Tuning an antibody against a plant phosphoribohydrolase

The starting design is an antibody Fv whose two chains sit side by side on cytokinin riboside 5'-monophosphate phosphoribohydrolase, an enzyme from flowering plants. Every structure and every change in binding described here is a computer prediction, unchecked by experiment.

The target sequence: MARQADAFIALPGGYGTLEELLEVITWAQLGIHDKPVGLLNVDGYYNSLLSFIDKAVDEGFIAPSARHIIVSAQNAQELLSKLEV

The starting Fv: VH: EVQLQQSGAELVKPGASVKLSCTASGFGFKGKPMHWVKQRPEQGLEWIGRIDTENGETKYDPKFQGKATITADTSSNAAYLQLSSLTSEDTAVYFCARGYDFFMYWGQGTLVTVSS VL: DIVLTQSPASLAVSLGQRATISCRASESLDYKGNSMLHWYQQKPGQPPKLLIYRADILKSGIPTRFSGSGSRTDFTLTINPVEADDVATYYCQQLSEESSAFGGGTKLEIK

Predicted complex (target, then binder):
Amino acid sequence: MARQADAFIALPGGYGTLEELLEVITWAQLGIHDKPVGLLNVDGYYNSLLSFIDKAVDEGFIAPSARHIIVSAQNAQELLSKLEV
Amino acid sequence: EVQLQQSGAELVKPGASVKLSCTASGFGFKGKPMHWVKQRPEQGLEWIGRIDTENGETKYDPKFQGKATITADTSSNAAYLQLSSLTSEDTAVYFCARGYDFFMYWGQGTLVTVSS
Amino acid sequence: DIVLTQSPASLAVSLGQRATISCRASESLDYKGNSMLHWYQQKPGQPPKLLIYRADILKSGIPTRFSGSGSRTDFTLTINPVEADDVATYYCQQLSEESSAFGGGTKLEIK
């Protein structure tokens, strides 16, 4: 993922992908960038992660406004469309 | 695990008022938005309003302005729905629900029956 | 005020077949790339149960035969294959800081 693109996109991946994903989300929270962070959620790969994040919002560990940093879609065409808005 | 427990069924007369409760257990109550939803028999769901338990702020659907009053008590981890000037149109199951962007948790529902 | 129109009002589907339920919003439900449209299942005598949130995210514990799609104003819930346990009423919901609305519901039956 690159901070100078119009958006950041995480493909399905392991711990390295998750580390980079969380890093760019934190950059957005700190105001370092204002670009959306996209998750390519093929076959629901990220459903459990998104569920955990939404539970964390409900429990108060993540501000509700910070949840909207993340955008997801089940295929690349839909994800790119969501990121262009 | 968060659980929302609602008060028992109510049978009330037209013109009276009723106050329903929804008590949260599990992780924290304060700072969590609590919502109320109405469902008349064999009908769909209608959002009544919500309360922000951090600062007590409320928002209501215009159809329920003057009918419904939502309050919360953080010391008892409870939200309340008061319905005033009851009519037969108020006969319904009332649900409480919790969530910021969608309703993650729901109470079991409280039946209010307004008899003529 | 946002109005959600669900169609059809009722649907009869054979076991093993696909059921498709539509929800149309009177204005866009997209907020910063997130579609704020959610799907619930309700069986008689029970509270609604969340199935899909933000249009296409499957709630943890919900079978993968449930899926959602759509954005802006047009949304779809798909059940494929339909099983006997899926007999219920399905609702779409919009929720914002200001208000919430539900669709009128779609009753799914097995024919």
């Amino acid at each position: 993922m690159a901070r100078q693109a119009d958006a950041f996109i995480a493909l399905p991946g392991g711990y390295g992908t998750l580390e980079e994903l969380l890093e760019v989300i934190t950059w957005a929270q700190l105001g370092i960038h204002d670009k959306p962070v996209g998750l390519l959620n093929v076959d629901g790969y990220y459903n459990s992660l998104l569920s955990f994040i939404d539970k964390a919002v409900d429990e108060g560990f993540i501000a509700p406004s910070a949840r909207h940093i993340i955008v997801s879609a089940q295929n690349a065409q839909e994800l790119l469309s969501k990121l262009e808005v | 695990e968060v659980q929302l427990q609602q008060s028992g069924a109510e049978l009330v007369k037209p013109g009276a008022s009723v106050k329903l409760s929804c008590t949260a257990s599990g992780f924290g109550f304060k700072g969590k938005p609590m919502h109320w939803v109405k469902q008349r028999p064999e009908q769909g769901l209608e959002w009544i309003g919500r309360i922000d338990t951090e600062n007590g702020e409320t928002k209501y659907d215009p159809k329920f302005q003057g009918k419904a009053t939502i309050t919360a008590d953080t010391s008892s981890n409870a939200a309340y729905l008061q319905l005033s000037s009851l009519t037969s149109e108020d006969t319904a199951v009332y649900f409480c629900a919790r969530g910021y962007d969608f309703f993650m948790y729901w109470g079991q529902g409280t039946l209010v029956t307004v008899s003529s | 005020d946002i109005v959600l129109t669900q169609s059809p009002a009722s649907l009869a589907v054979s076991l093993g077949q696909r059921a498709t339920i539509s929800c149309r919003a009177s204005e866009s439900l997209d907020y910063k790339g997130n579609s704020m449209l959610h799907w619930y299942q309700q069986k008689p005598g029970q509270p609604p149960k969340l199935l899909i949130y933000r249009a296409d995210i499957l709630k943890s514990g919900i079978p993968t035969r449930f899926s959602g799609s759509g954005s802006r104003t047009d949304f779809t819930l798909t059940i494929n294959p339909v099983e006997a346990d899926d007999v219920a009423t399905y609702y779409c919901q919009q929720l914002s800081e200001e208000s919430s609305a539900f669709g009128g519901g779609t009753k799914l039956e097995i024919k």

Antibody residues carry the prefix H: (heavy) or L: (light) and are numbered sequentially along each chain. Residues without a prefix belong to the target.

The heavy chain rests on the helix bearing D54 and D58, where H:R98 pairs with D58 and H:Y100, H:F102 and H:M104 supply packing. The light chain reaches from that helix, where L:R54 pairs with D54, across to H68, the strand at I70 and the helix bearing K82. Each round mutates the best design so far, the parent, and is compared with it.

1. Should we worry that L:K59W might wreck binding? No, it is predicted to enhance it. The lysine in CDR-L2 has no lasting contact with the target, whereas tryptophan lies against S51 and K55. Its broad ring probably pays off by covering that helix surface, and the mutation also removes a positive charge near K55. This design becomes the parent.

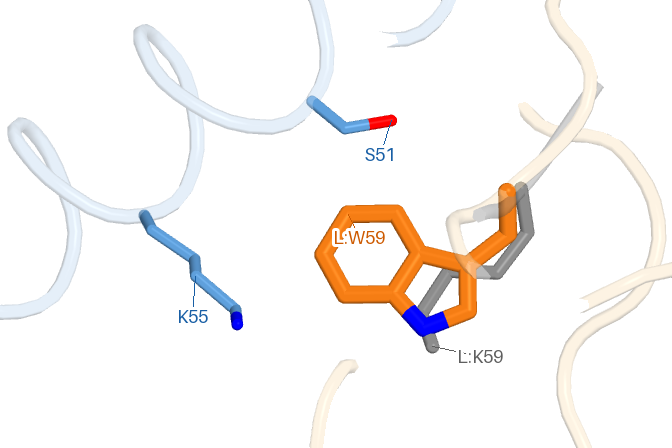
L:K59W beside S51 and K55, with the old side chain in gray, the new one in orange and target residues in blue. Dashes in these pictures mark polar contacts in a single prediction; the text counts only contacts that most of the models share.

2. Do H:F27I, H:Y105F and L:W59Y improve binding? No, predicted binding gets worse, so the parent stays. In CDR-H1, isoleucine only grazes E59, which H:F27 packed against. H:F105 brushes D58 much as the tyrosine did, and L:Y59 loses the packing on S51 and K55. Smaller side chains seem to fall short at two sites, though we cannot divide the blame.

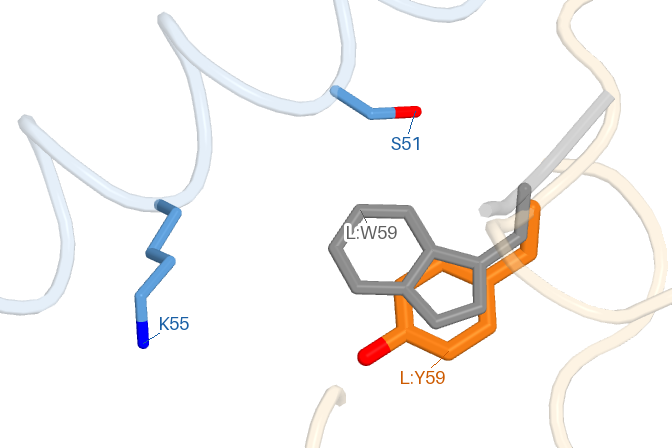
L:W59Y with S51 and K55.

3. Are H:Y100R, H:F103P and L:W59Y together favourable or unfavourable? Strongly unfavourable in the prediction, and they are dropped. The variant cannot be placed reliably on the target, so its contacts are unknown. It gives up the tyrosine covering V57, D58 and P64, along with the tryptophan. H:F103 has no regular target contact, but a proline there could distort CDR-H3.

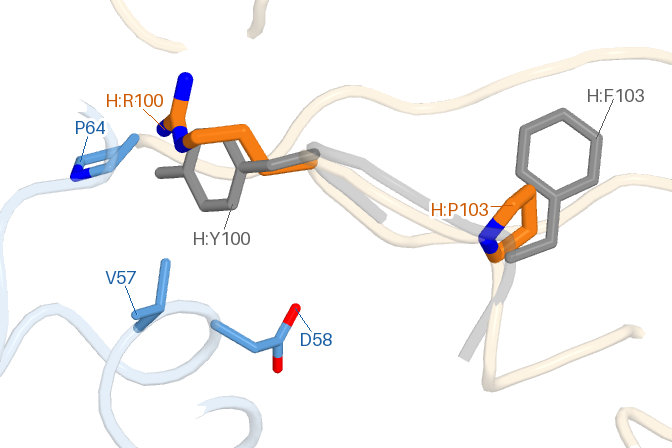
H:Y100R and H:F103P near V57, D58 and P64, with the variant overlaid on the parent's pose.

4. Could H:Y105L, L:Y31G and L:D56Y spoil binding? Yes, it is predicted to worsen sharply, and none is kept. Again no trustworthy pose emerges. In the parent, H:Y105 skims D58, L:Y31 rests on H68, and L:D56 packs on Q74, hydrogen-bonds to it through the backbone and forms a salt bridge with K82. Losing the ring on H68 or crowding the Q74 site could each be costly.

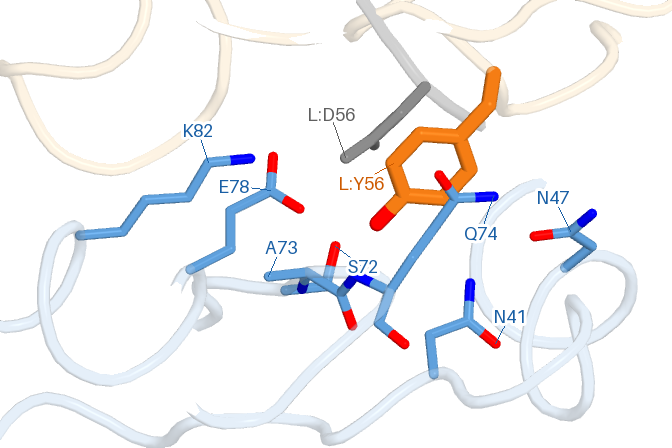
L:D56Y among N41, N47, S72, A73, Q74, E78 and K82.

5. Does L:M36E strengthen binding? No, it is computed to be roughly neutral. The methionine in CDR-L1 makes no consistent contact, and glutamate only just reaches H68. So light a touch apparently adds little, and the parent keeps its methionine.

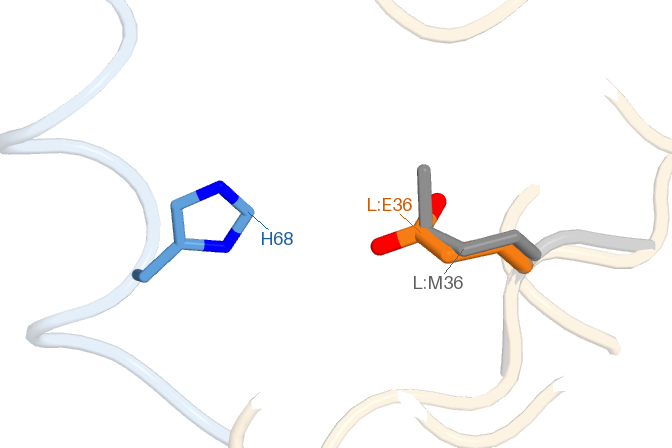
L:M36E next to H68.

6. Is the combination of L:G33R, L:L58N and L:S100G favourable or unfavourable? Favourable, by prediction, and all three are carried forward. Glycine in CDR-L1 merely grazed V71 and K82, but arginine packs on P36 and V71 and hydrogen-bonds to the backbone of K82 and L83. That suits a helix end, where free carbonyls welcome a positive donor. L:N58 eases off N47 as L:I57 picks it up, position L:100 stays clear of the target, and L:D56 loses its bridge to K82. The arginine is the likeliest contributor, although this round cannot isolate it.

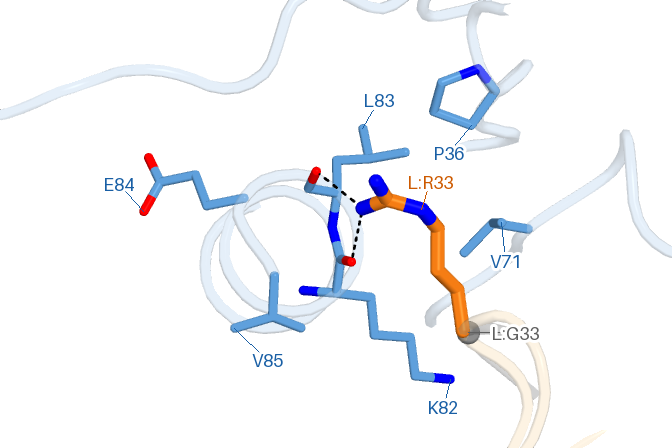
L:G33R with P36, V71, K82, L83, E84 and V85.

7. Does L:Y31F put binding at risk? No, it seems to leave predicted binding alone. Phenylalanine sits against H68 just as tyrosine does, which suggests that the hydroxyl is dispensable. With nothing gained, the parent is unchanged.

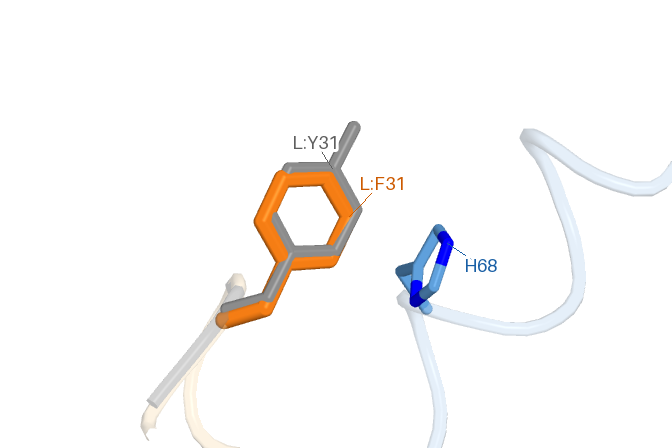
L:Y31F beside H68.

8. Does H:Y100F improve binding? No, the modelled effect is about neutral, and tyrosine stays. Either ring at this CDR-H3 position covers V57 and P64. Both partners are nonpolar, which would explain why the hydroxyl makes so little difference.

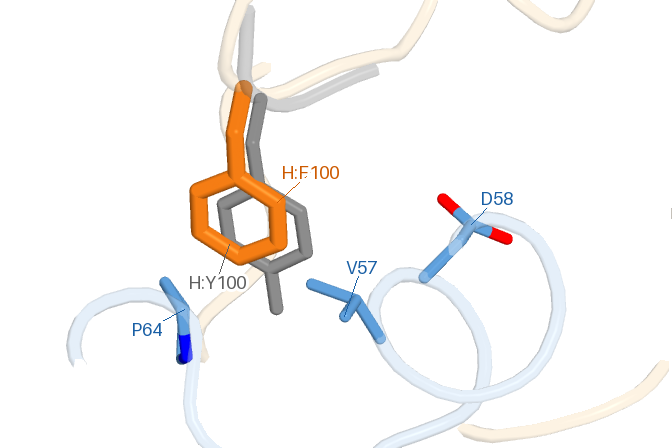
H:Y100F with V57, D58 and P64.

9. Are H:D101N, H:F102L and H:Y105N good or bad for binding? Very bad, as computed, so they are discarded. In the parent, H:F102 packs on D54, while H:D101 brushes H68 and H:Y105 brushes K55 and D58. The variant has no dependable pose to compare. Removing two rings and a charge at once may unsettle CDR-H3.

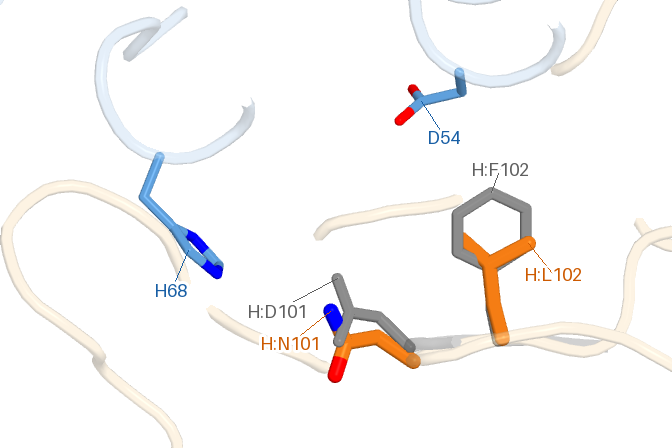
H:D101N and H:F102L near D54 and H68, with the variant superimposed on the parent's pose.

10. Should H:K32T, H:Y100D and L:Y31D worry us? Yes, binding is expected to fall steeply, and the parent stands. H:K32 packed on D58 and E59 and hydrogen-bonded to the D58 backbone, but threonine manages only a hydrogen bond to D58. The aspartates abandon V57, P64 and H68, and the packing of L:K32 on H68 and L:R54 on R67 goes too. Short acids are probably poor substitutes for rings, especially near an acidic helix.

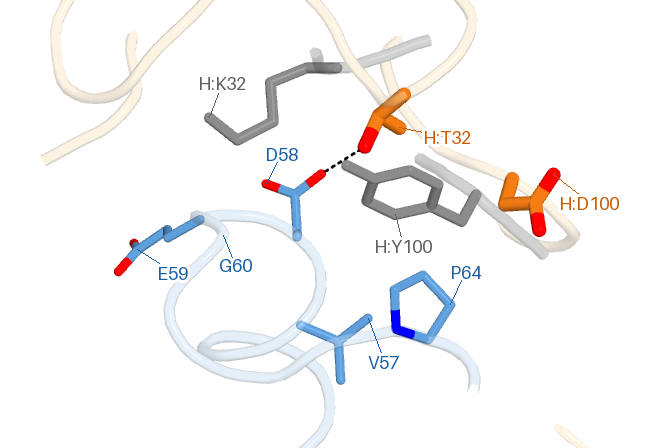
H:K32T and H:Y100D with V57, D58, E59, G60 and P64.

11. Do L:K32G, L:R33G and L:W59D improve binding? No, they make predicted binding much worse and are rejected. L:G32 leaves H68 and just skims V71, L:G33 loses the arginine's packing and backbone bonds, and L:D59 hardly reaches S51. L:I57 also slips off N47. A hydrogen bond from L:N34 to the I70 backbone and the bridge from L:D56 to K82 both return, but apparently cannot make up for so much lost contact.

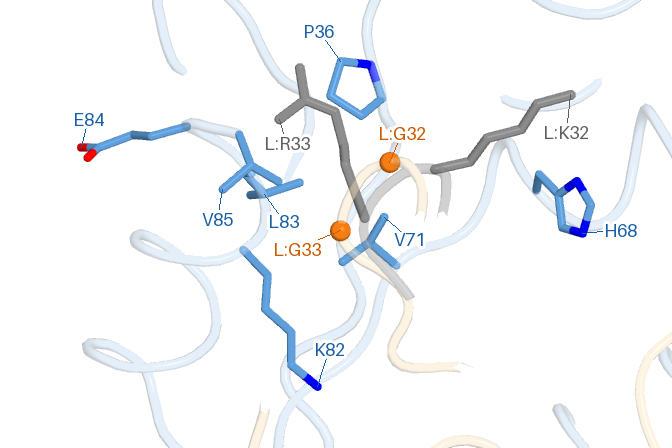
L:R33G and L:K32G with P36, H68, V71, K82, L83, E84 and V85.

12. Are H:F102Q, H:Y105R and L:Y31W favourable or unfavourable? The prediction is unfavourable, and none is retained. Glutamine only grazes D54, where phenylalanine packed. H:R105 forms no stable contact despite the nearby acid D58, and H:M104 comes away from K55. L:W31 fails to hold H68, hinting that a larger ring is no automatic replacement there.

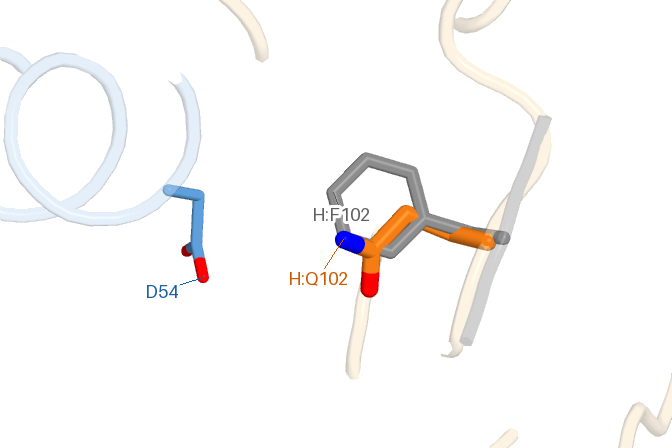
H:F102Q beside D54.

13. Might H:Y105E damage binding? Yes, the predicted loss is large, so tyrosine stays. It touches K55 and D58 only lightly, but glutamate puts a negative charge close to D58. Repulsion is a plausible cause, and the ring may also support CDR-H3. Even a position with little contact can be sensitive.

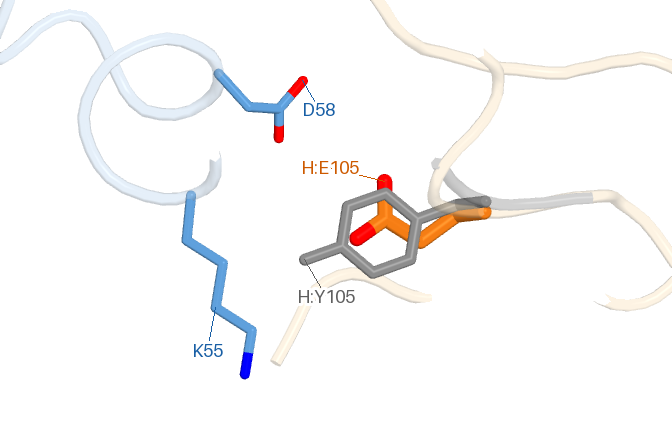
H:Y105E with K55 and D58.

14. Do H:D101Y, L:Y31R and L:N34M help binding? No, it is predicted to be far worse, and the parent remains. All three sit around H68: L:Y31 packs on it, H:D101 brushes it, and L:N34 brushes both it and I70. The variant yields no reliable pose, so crowding or an arginine too close to R67 are only guesses.

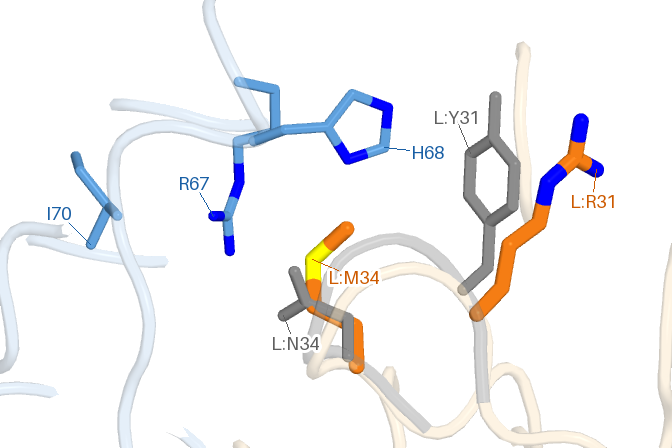
L:N34M and L:Y31R with R67, H68 and I70.

15. Is the set H:F102K, L:R33Y and L:N34Y favourable or unfavourable? It is computed to be very unfavourable and is set aside. There is no convincing pose to inspect. The mutations remove the ring on D54 and the arginine that bonds to K82 and L83, and they put a bulky group near I70. Any of these could be responsible.

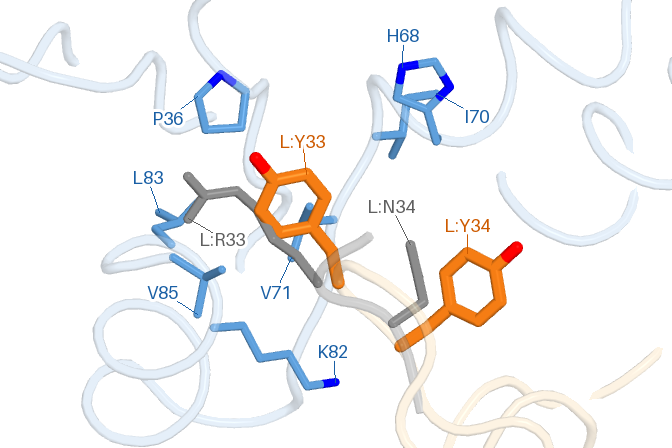
L:R33Y and L:N34Y with P36, H68, I70, V71, K82, L83 and V85.

16. Could H:F29L, L:Y31F and L:Y53T wreck binding? No, they should enhance it according to the prediction, and all three enter the parent. The framework residue L:Y53 packed on D54 and hydrogen-bonded to it and to the backbone of L50 and S51, whereas threonine only grazes D54. Meanwhile, L:W59 extends onto D54, L:N34 regains its bond to I70, and H:K32 trades packing on E59 for a bond to its backbone. Position H:29 stays off the target, and L:F31, neutral alone in round 7, still holds H68. The smaller threonine may let its neighbours settle better, but the contacts do not establish the cause.

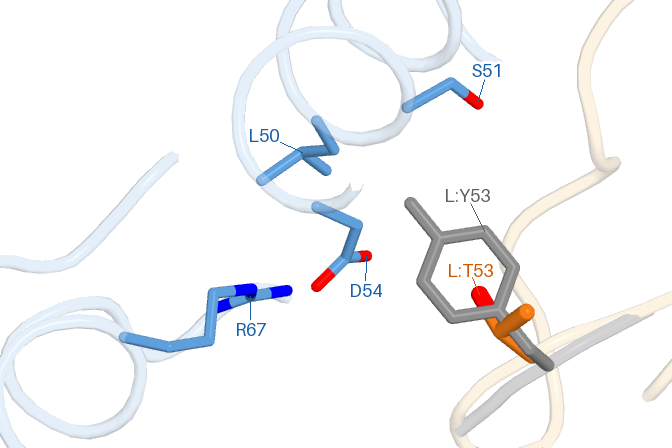
L:Y53T with L50, S51, D54 and R67.

17. Does L:R33G improve binding? No, it makes predicted binding worse, so arginine stays. Its packing on P36, V71, L83 and V85 and its bonds to the K82 and L83 backbone give way to faint contact with V71 and K82. L:M36 gains packing on H68, and L:D56 recovers its K82 bridge while losing packing on Q74. This lone reversal supports the arginine's role in round 6.

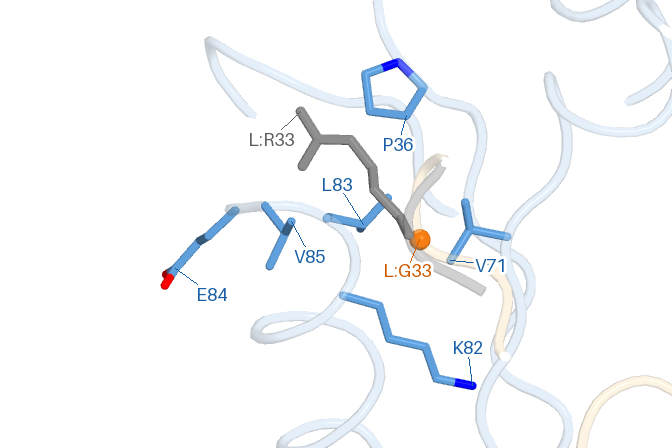
L:R33G with P36, V71, K82, L83, E84 and V85.

The best design comes from round 16 and carries H:F29L, L:Y31F, L:G33R, L:Y53T, L:L58N, L:K59W and L:S100G. It has a confidently modelled interface and is predicted to bind far better than the start.

Its sequence: VH: EVQLQQSGAELVKPGASVKLSCTASGFGLKGKPMHWVKQRPEQGLEWIGRIDTENGETKYDPKFQGKATITADTSSNAAYLQLSSLTSEDTAVYFCARGYDFFMYWGQGTLVTVSS VL: DIVLTQSPASLAVSLGQRATISCRASESLDFKRNSMLHWYQQKPGQPPKLLITRADINWSGIPTRFSGSGSRTDFTLTINPVEADDVATYYCQQLSEESGAFGGGTKLEIK

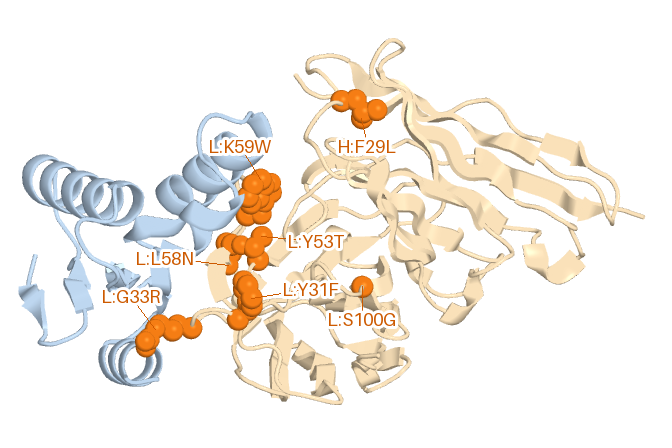
The final complex, with the target in pale blue, the antibody in pale orange and side chains that differ from the start as orange spheres.

So what does this target want? The predictions most clearly favour tryptophan at L:59, covering S51, D54 and K55, and arginine at L:33, lying over P36 and V71 and bonding to the backbone of K82 and L83. Tyrosine and phenylalanine serve about equally at H:100, on V57 and P64, and at L:31, on H68. The best design also meets the acidic helix with positive residues, H:R98 and H:K32 at D58 and L:R54 at D54, and keeps H:F102, H:M104 and H:Y105 packed along it. A small threonine is accommodated at L:53.

The predictions argue against an acid at H:105 beside D58 and against cutting L:33 back to glycine. Shrinking L:59 or replacing the CDR-H3 rings with polar residues also looks risky, although that evidence comes mostly from combined mutations. Nor is every polar contact worth saving: predicted binding improves in rounds that give up the salt bridge to K82 and the hydrogen bonds of L:Y53.